How does an antibody grip a surface where long, flexible, positively charged side chains surround a patch of aliphatic ones? The charges need either partners or water, while the hydrocarbon needs a cover that fits. That is the problem at this site on a MarR family regulatory protein from Staphylococcus aureus.

Target sequence: MLSQEFFNSFITIYRPYLKLAEPILEKHNIYYGQWLILRDIAKYQPTTLIEISHRRAIEKPTARKTLKALIENDLITVENSLEDKRQKFLTLTPKGHELYEIVVLMYKSSNKQ

Starting antibody Fv: VH: EVQLVESGGGLVQPGGSLRLSCAASGFSLDDYDMSWVRQAPGKGLEWVATIEDGDDSTYYLDSVKGRFTISRDSSKNTLYLQMNSLRAEDTAVYYCAPEEYFTFSYWGQGTLVTVSS VL: DIQMTQSPSSLSASVGDRVTITCKASQNIYKFLAWYQQKPGKAPKTLIYLASKLETGVPSRFSGSGSGTDFTLTISSLQPEDFATYFCLQLDEYPFTFGQGTKVEIK

Co-folded model of the target and the binder:
């Protein structure tokens, strides 16, 4: 009961953020949850699936599905490590960086209002 | 250094069983989706099964579903393929391979399974 | 299931030749395609992942291109050590499926 009331209050607070980004994210065929992963990569790149899973407190299968969707839409890519042949890492593509910048600017404009 | 060593292959009669092992060193196989891929003599490559990291979800080639079971033992850093009700068409070299970032990064040397009367 | 049609099934070429191998998927697999090299009696070796990314330690004469359904592996100047069979693999969805292979023979 108490957790249900908290959950409902939480959804009410976050719904305006979902609605604000939704048109731009839909244009790029991604959902808000996928945007959050894209944003994490933008902040911490170069990064790995394991690091994202830890920072976001999400399960690896969920992170993997999200990364696949971001790759499908050409928003992120995988690069080889120059220092460790076994290591690969995630970075934004130019298209991914452009989306990140557009959404960040949109939120900055909204906050001024 | 990454190493994968498959074992447990051999000659078995149709309807028999074998358990393949793949011992990993140089990495934790718990950090990867792990797959078995086979190759019949003189033929191409065929994916057999995958066990995904995290929740250990399993996926199988239709022709082996219900007969083969992929599993892993984290304490031994070892992947297994339990093969039951073996058929002649299961004759192949079996490789294990980790998958991450949509490729099989490393391959073992394989272990031969021969199903013959 | 996604069918991967690889061509040609075999080819013969001289050292220094440019070799092109193609792989066609029965449906959109985006960039989720890898290329492998296999020499007789050996395990496969990764050449290319995500259609065009060169795996660490693979010579730069190898390159991959394509997305969607049509993919190409190119060897810009064939070397004697490139005598092998080449396979494409889609990793977009289960079951993962290989092309039938292309045997490259040195004249």
């Amino acid at each position: 009961m108490l957790s249900q009331e908290f959950f409902n209050s939480f959804i009410t607070i976050y719904r305006p953020y979902l609605k604000l980004a939704e048109p731009i994210l839909e244009k790029h065929n991604i959902y808000y949850g996928q945007w959050l992963i894209l944003r994490d990569i933008a902040k911490y790149q170069p990064t790995t699936l394991i690091e994202i899973s830890h920072r976001r407190a999400i399960e690896k299968p969920t992170a993997r599905k999200t990364l696949k969707a971001l790759i499908e839409n050409d928003l992120i890519t995988v690069e080889n490590s120059l220092e460790d042949k076994r290591q690969k890492f995630l970075t934004l593509t130019p298209k991914g960086h452009e989306l990140y910048e557009i959404v960040v600017l949109m939120y900055k404009s909204s906050n001024k209002q | 250094e990454v190493q994968l060593v498959e074992s447990g292959g051999g000659l078995v009669q149709p309807g028999g069983s074998l358990r393949l092992s793949c011992a990993a060193s140089g990495f934790s196989l718990d950090d990867y989706d792990m797959s078995w891929v086979r190759q019949a003599p003189g033929k191409g490559l065929e994916w057999v099964a995958t066990i995904e990291d995290g929740d250990d979800s399993t996926y199988y080639l239709d022709s082996v579903k219900g007969r083969f079971t992929i599993s892993r033992d984290s304490s031994k850093n070892t992947l297994y393929l339990q093969m039951n009700s073996l058929r002649a068409e299961d004759t192949a070299v079996y490789y294990c391979a980790p998958e991450e970032y949509f490729t099989f990064s490393y391959w073992g040397q394989g272990t031969l399974v021969t199903v013959s009367s | 299931d996604i069918q991967m049609t690889q061509s040609p099934s075999s080819l013969s070429a001289s050292v220094g030749d440019r070799v092109t191998i193609t792989c066609k998927a029965s449906q959109n697999i985006y960039k989720f395609l890898a290329w492998y090299q296999q020499k007789p009696g050996k395990a496969p070796k990764t050449l290319i992942y995500l259609a065009s990314k060169l795996e660490t330690g693979v010579p730069s004469r190898f390159s991959g291109s394509g997305s969607g359904t049509d993919f190409t592996l190119t060897i810009s100047s064939l070397q004697p050590e490139d005598f092998a069979t080449y396979f494409c693999l889609q990793l977009d969805e289960y079951p993962f499926t290989f092309g039938q292979g292309t045997k490259v023979e040195i004249k």

Numbering runs sequentially along each chain. Antibody residues carry a VH or VL label, and unlabelled residues belong to the target. Nothing here has been tested at the bench: the structures and all effects on binding are computed. Each variant is built on and compared with the template, meaning the best design so far.

With VL Tyr49 to Ser, predicted binding is reduced. This framework tyrosine lies against Val78 and Lys88 and hydrogen bonds to Asn80. Serine makes a hydrogen bond to Lys88 instead, which apparently cannot make up for the ring's coverage and its reach to Asn80.

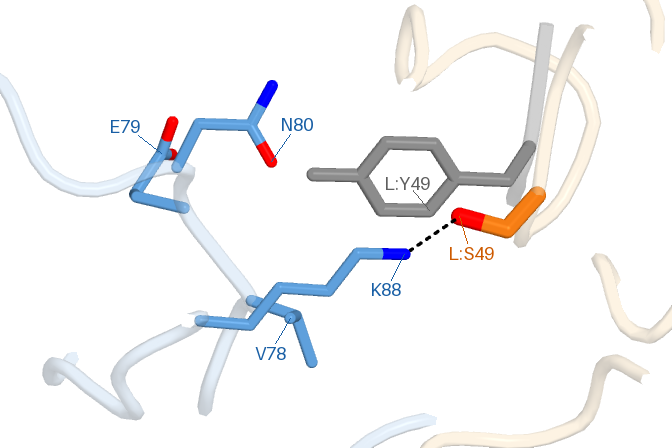
VL Tyr49 to Ser near Val78, Glu79, Asn80 and Lys88, with the old side chain gray, the new one orange and target residues blue. These views use one predicted model apiece and draw its polar contacts as dashes; some don't hold up in repeat predictions, and the text doesn't count them.

Combining VL Tyr49 to Leu with VL Leu50 to Phe sends computed binding sharply down. Both original residues rest on Val78, but the variant yields no reliable bound arrangement, so its contacts cannot be read. Leucine lacks the hydroxyl for Asn80 and phenylalanine may crowd its neighbours, though neither can be blamed individually.

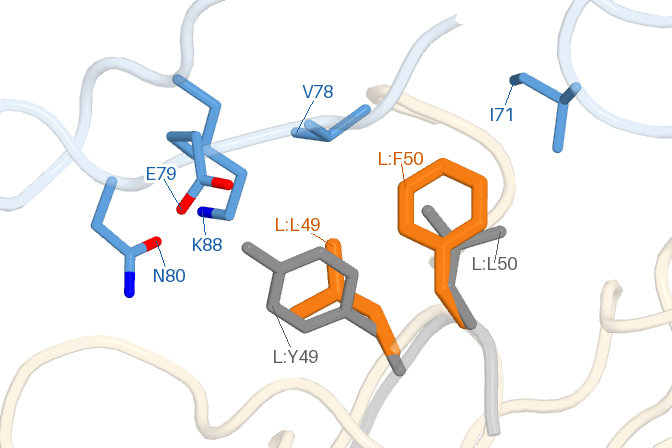
VL Tyr49 to Leu and VL Leu50 to Phe, with Ile71, Val78, Asn80 and Lys88.

VL Tyr30 to Phe leaves predicted binding essentially unchanged. Either ring in this CDR-L1 position leans against Glu72, so the hydroxyl seems to contribute little. The starting design remains the template.

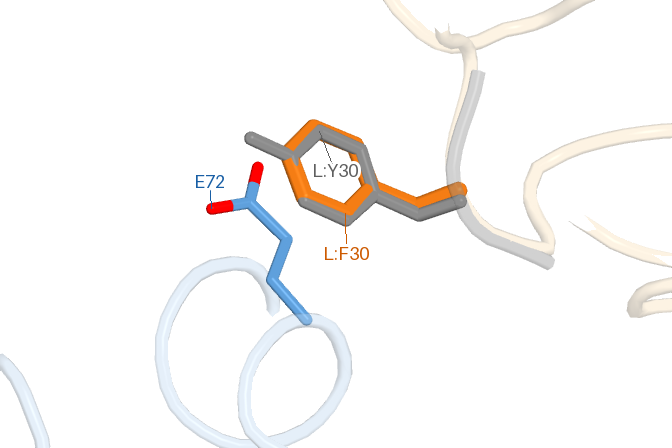
VL Tyr30 to Phe beside Glu72.

Together, VH Asp53 to Ser and VL Tyr30 to Asn are expected to enhance affinity. In CDR-H2, the serine gives up a salt bridge to Lys60 but still touches it, and the VL asparagine keeps the contact with Glu72. Elsewhere, the backbone of VH Asp31 gains a hydrogen bond to Lys60, and VL Lys31 settles against Ile71.

Since VH Asp31 already pairs with Lys60 in the starting design, another carboxylate there may be redundant. That is an inference, and the gain cannot be assigned to either mutation alone. Both go into the new template.

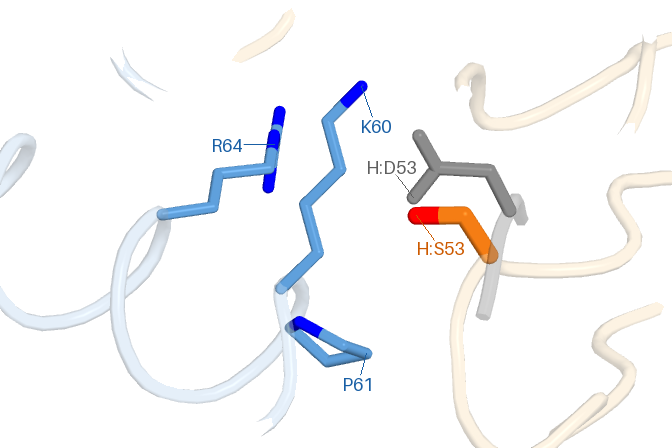
VH Asp53 to Ser, with Lys60, Pro61 and Arg64.

Predicted binding holds steady with VL Asp92 to Ser. This CDR-L3 aspartate forms a salt bridge with Lys68 but also sits near the like-charged Glu72. Serine removes both the attraction and the repulsion, which may roughly cancel, and preserves the backbone hydrogen bond to Lys68.

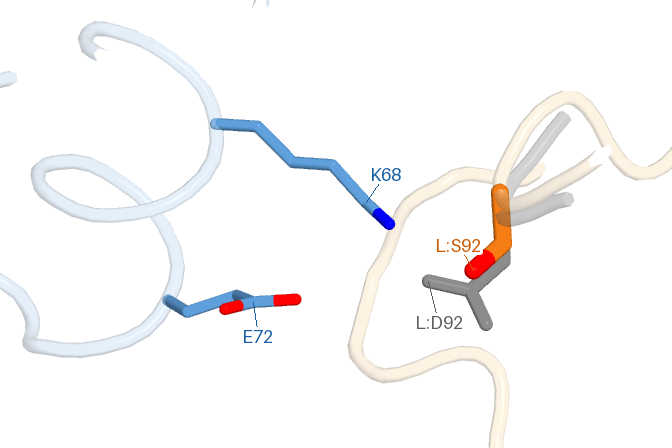
VL Asp92 to Ser alongside Lys68 and Glu72.

For VL Lys31 to Ile, computed binding stays about level. The lysine pairs with Asp74 in the starting design, but in the current template its contact is with Ile71. Isoleucine touches the same residue, suggesting that either side chain's hydrocarbon will serve.

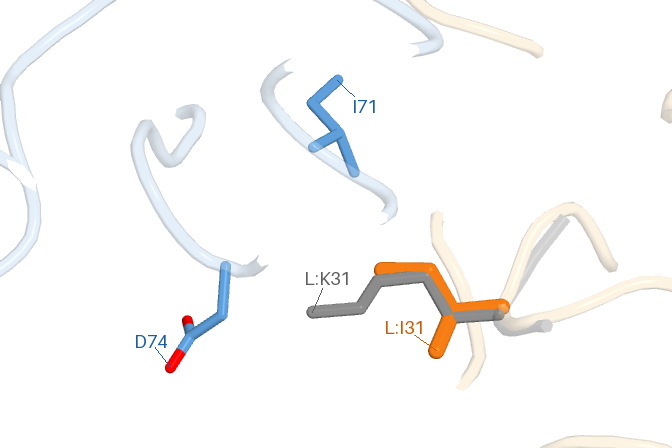
VL Lys31 to Ile, with Ile71 and Asp74.

VH Gly54 to Leu is expected to reduce affinity. The CDR-H2 glycine only grazes Glu59 and Pro61, whereas leucine makes real contact with Pro61. However, VH Tyr101 loses its hydrogen bond to the Leu49 backbone. The added bulk, or the loss of glycine's conformational freedom, may shift how the antibody sits.

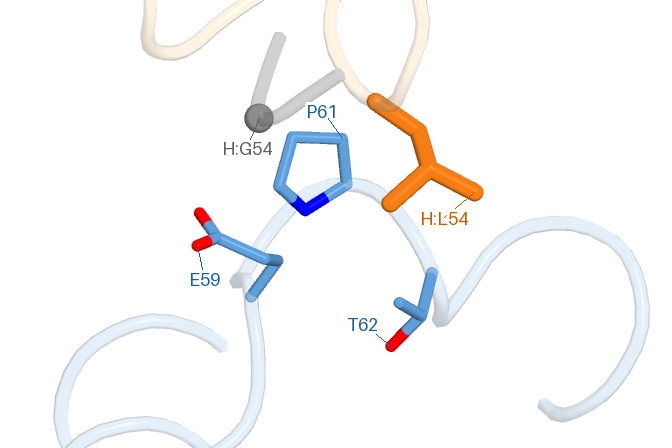
VH Gly54 to Leu near Glu59, Pro61 and Thr62.

Changing VH Gly26 to Arg makes no real difference to predicted binding. In the template this CDR-H1 glycine has no persistent contact, and arginine merely brushes Arg86. It probably stays mostly in water, where its charge matters little.

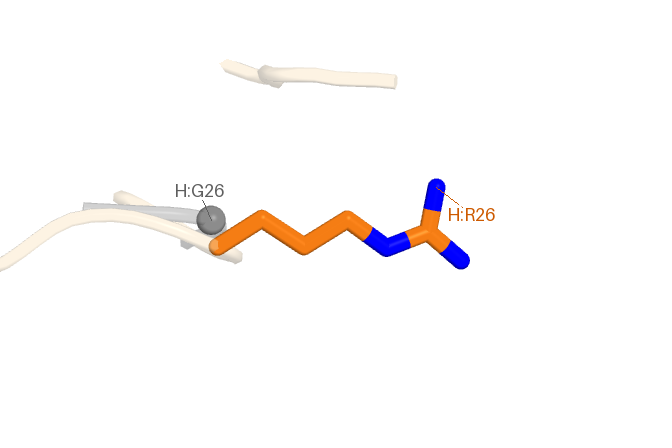
VH Gly26 to Arg, with no target residue close enough to be drawn.

When VH Tyr101 to Arg is paired with VH Tyr106 to Arg, predicted binding is greatly reduced. In CDR-H3, VH Tyr101 fits among Leu49, Val78, Lys88 and Leu90 and hydrogen bonds to the Leu49 backbone. Its replacement touches only Val78 and Phe89. VH Tyr106 lies against Arg86, while arginine there finds no lasting partner.

The disturbance spreads: VL Tyr49 loses its Asn80 hydrogen bond and its Lys88 contact, and VL Glu55 loses its salt bridge to Lys88, although VL Thr56 gains a hydrogen bond to Asn80. Replacing rings with positive charges beside a basic surface is a plausible cause, but each mutation's share is unknown.

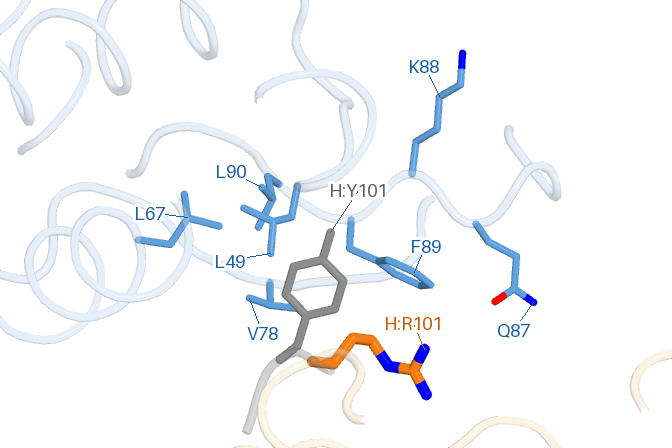
VH Tyr101 to Arg among Leu49, Val78, Lys88, Phe89 and Leu90.

Computed binding goes down with VH Tyr101 to Ala plus VH Phe102 to Ile. Alanine retains only the Lys88 contact. The phenylalanine spans Arg64, Lys68 and Ile71, whereas isoleucine reaches Leu67 and Lys68, and the salt bridge from VH Asp33 to Arg64 disappears. New contacts form, from VH Phe27 and VH Tyr32 to Arg86 and from VH Glu100 to Lys88, but they seem a poor exchange for the aromatic pair.

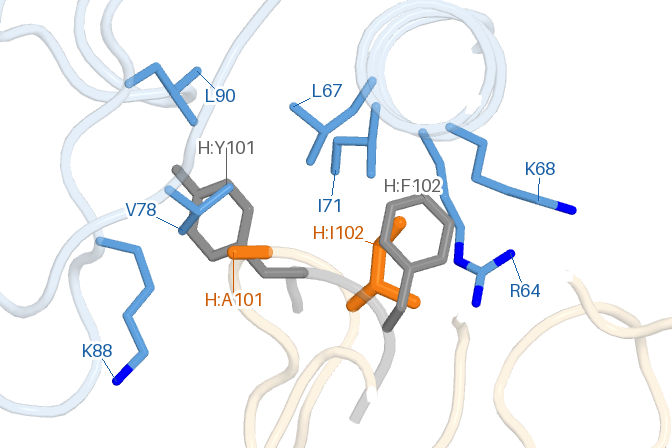
VH Tyr101 to Ala and VH Phe102 to Ile, with Arg64, Leu67, Lys68, Ile71, Val78, Lys88 and Leu90.

VH Tyr106 to Trp is expected to leave affinity much as it is. Both rings rest against Arg86, as aromatics often do with arginine, and the larger one picks up no additional partner.

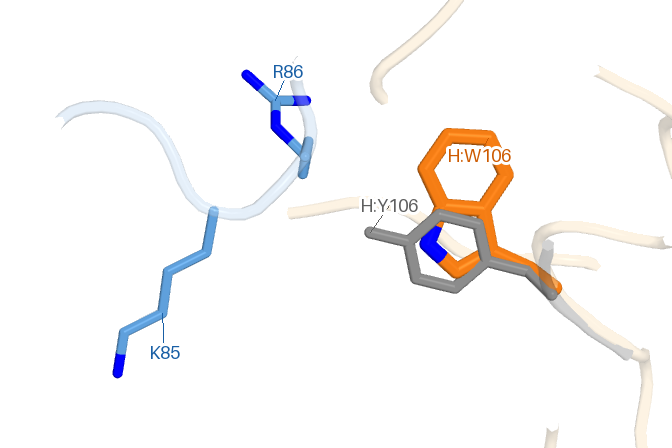
VH Tyr106 to Trp beside Lys85 and Arg86.

With VL Thr56 to Gly, predicted binding is about the same. The CDR-L2 threonine contacts Lys85, while glycine only skims Lys85 and Asn80. Touching that loop lysine appears to be worth little.

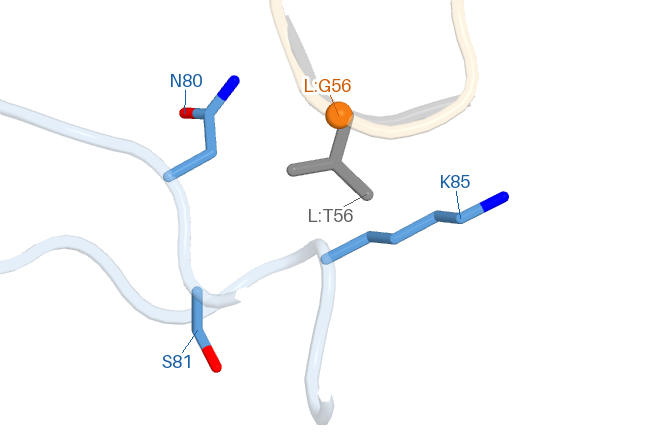
VL Thr56 to Gly near Asn80, Ser81 and Lys85.

For VH Phe102 to Trp, computed binding goes up. Tryptophan keeps the contacts with Arg64, Lys68 and Ile71 and adds Leu67. The broader ring probably fills this helical face better, covering both aliphatic residues and the hydrocarbon stems of the basic ones. Meanwhile, the backbone hydrogen bond to Lys60 passes from VH Asp31 to VH Asp30. This variant becomes the template.

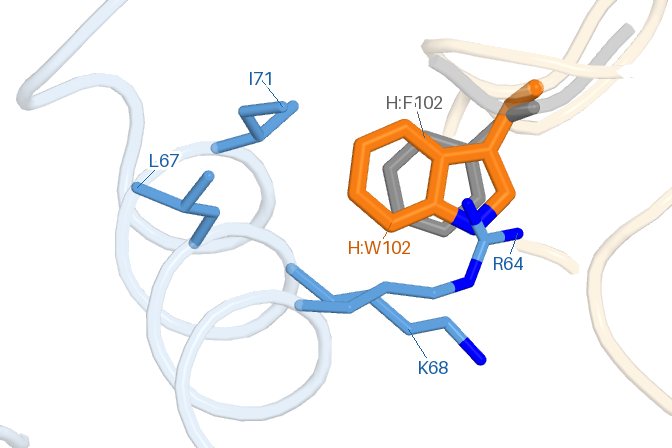
VH Phe102 to Trp against Arg64, Leu67, Lys68 and Ile71.

VH Glu52 to Arg has little effect on predicted binding. The CDR-H2 glutamate has no regular partner on the target, and arginine reaches Pro61. The contacts do not show why that addition brings no benefit.

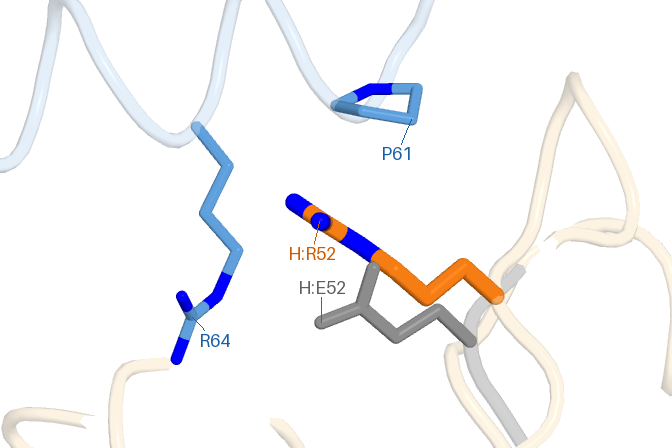
VH Glu52 to Arg near Pro61 and Arg64.

Pairing VH Ser105 to Asp with VL Asp92 to Ser leaves predicted binding effectively unchanged. The CDR-H3 mutation turns a hydrogen bond to Lys88 into a salt bridge, while the VL mutation again removes both the Lys68 salt bridge and the repulsion from Glu72. At Lys60, VH Ser53 gains a hydrogen bond and the backbone bond returns from VH Asp30 to VH Asp31. Because the VL mutation was neutral alone on an earlier template, the new salt bridge probably adds little, perhaps because VL Glu55 already pairs with Lys88.

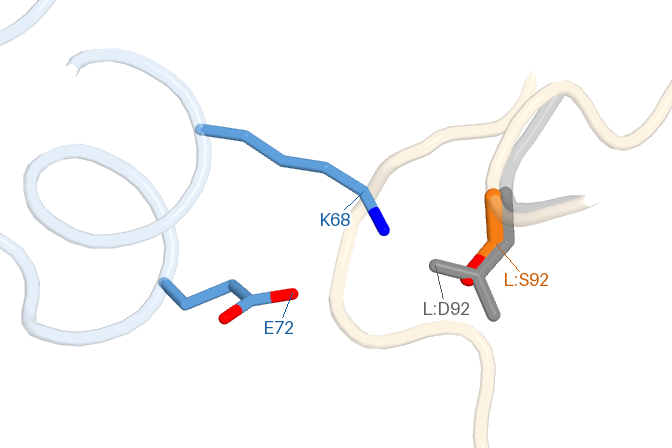
VL Asp92 to Ser, with Lys68 and Glu72.

The best design overall carries VH Asp53 to Ser, VH Phe102 to Trp and VL Tyr30 to Asn. Its predicted binding is greatly improved over the start, and its interface is modelled with confidence.

Final sequence: VH: EVQLVESGGGLVQPGGSLRLSCAASGFSLDDYDMSWVRQAPGKGLEWVATIESGDDSTYYLDSVKGRFTISRDSSKNTLYLQMNSLRAEDTAVYYCAPEEYWTFSYWGQGTLVTVSS VL: DIQMTQSPSSLSASVGDRVTITCKASQNINKFLAWYQQKPGKAPKTLIYLASKLETGVPSRFSGSGSGTDFTLTISSLQPEDFATYFCLQLDEYPFTFGQGTKVEIK

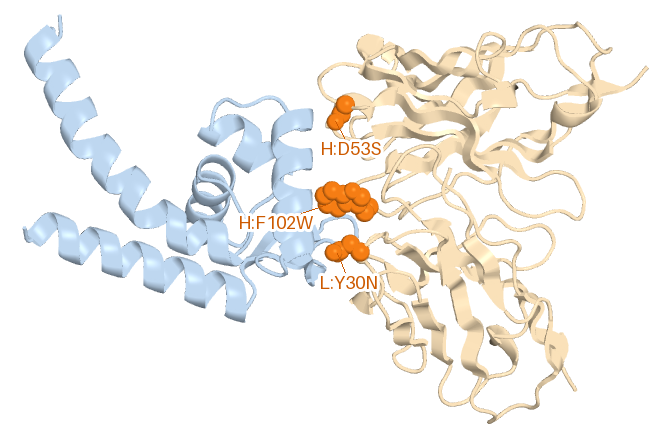
The whole final complex, with the target pale blue, the antibody pale orange and side chains that differ from the start as orange spheres.

For this target, the predictions favor an aromatic centre: tryptophan at VH 102 over Leu67 and Ile71, tyrosine at VH 101 between Leu49 and Leu90, and tyrosine at VL 49 covering Val78 and bonding to Asn80. Either tyrosine or tryptophan at VH 106 suits Arg86. Around that centre, the best model pairs VH Asp31 with Lys60, VH Asp33 and VH Glu99 with Arg64, and VL Glu55 with Lys88, though extra salt bridges are not automatically rewarded. Small polar residues at VH 53 and VL 30 are favored as a pair, and VH 26, VH 52, VL 31, VL 56 and VL 92 tolerate the replacements tried. The predictions argue against shrinking the central rings, swapping the CDR-H3 tyrosines for positive charges, or putting a bulky side chain at VH 54.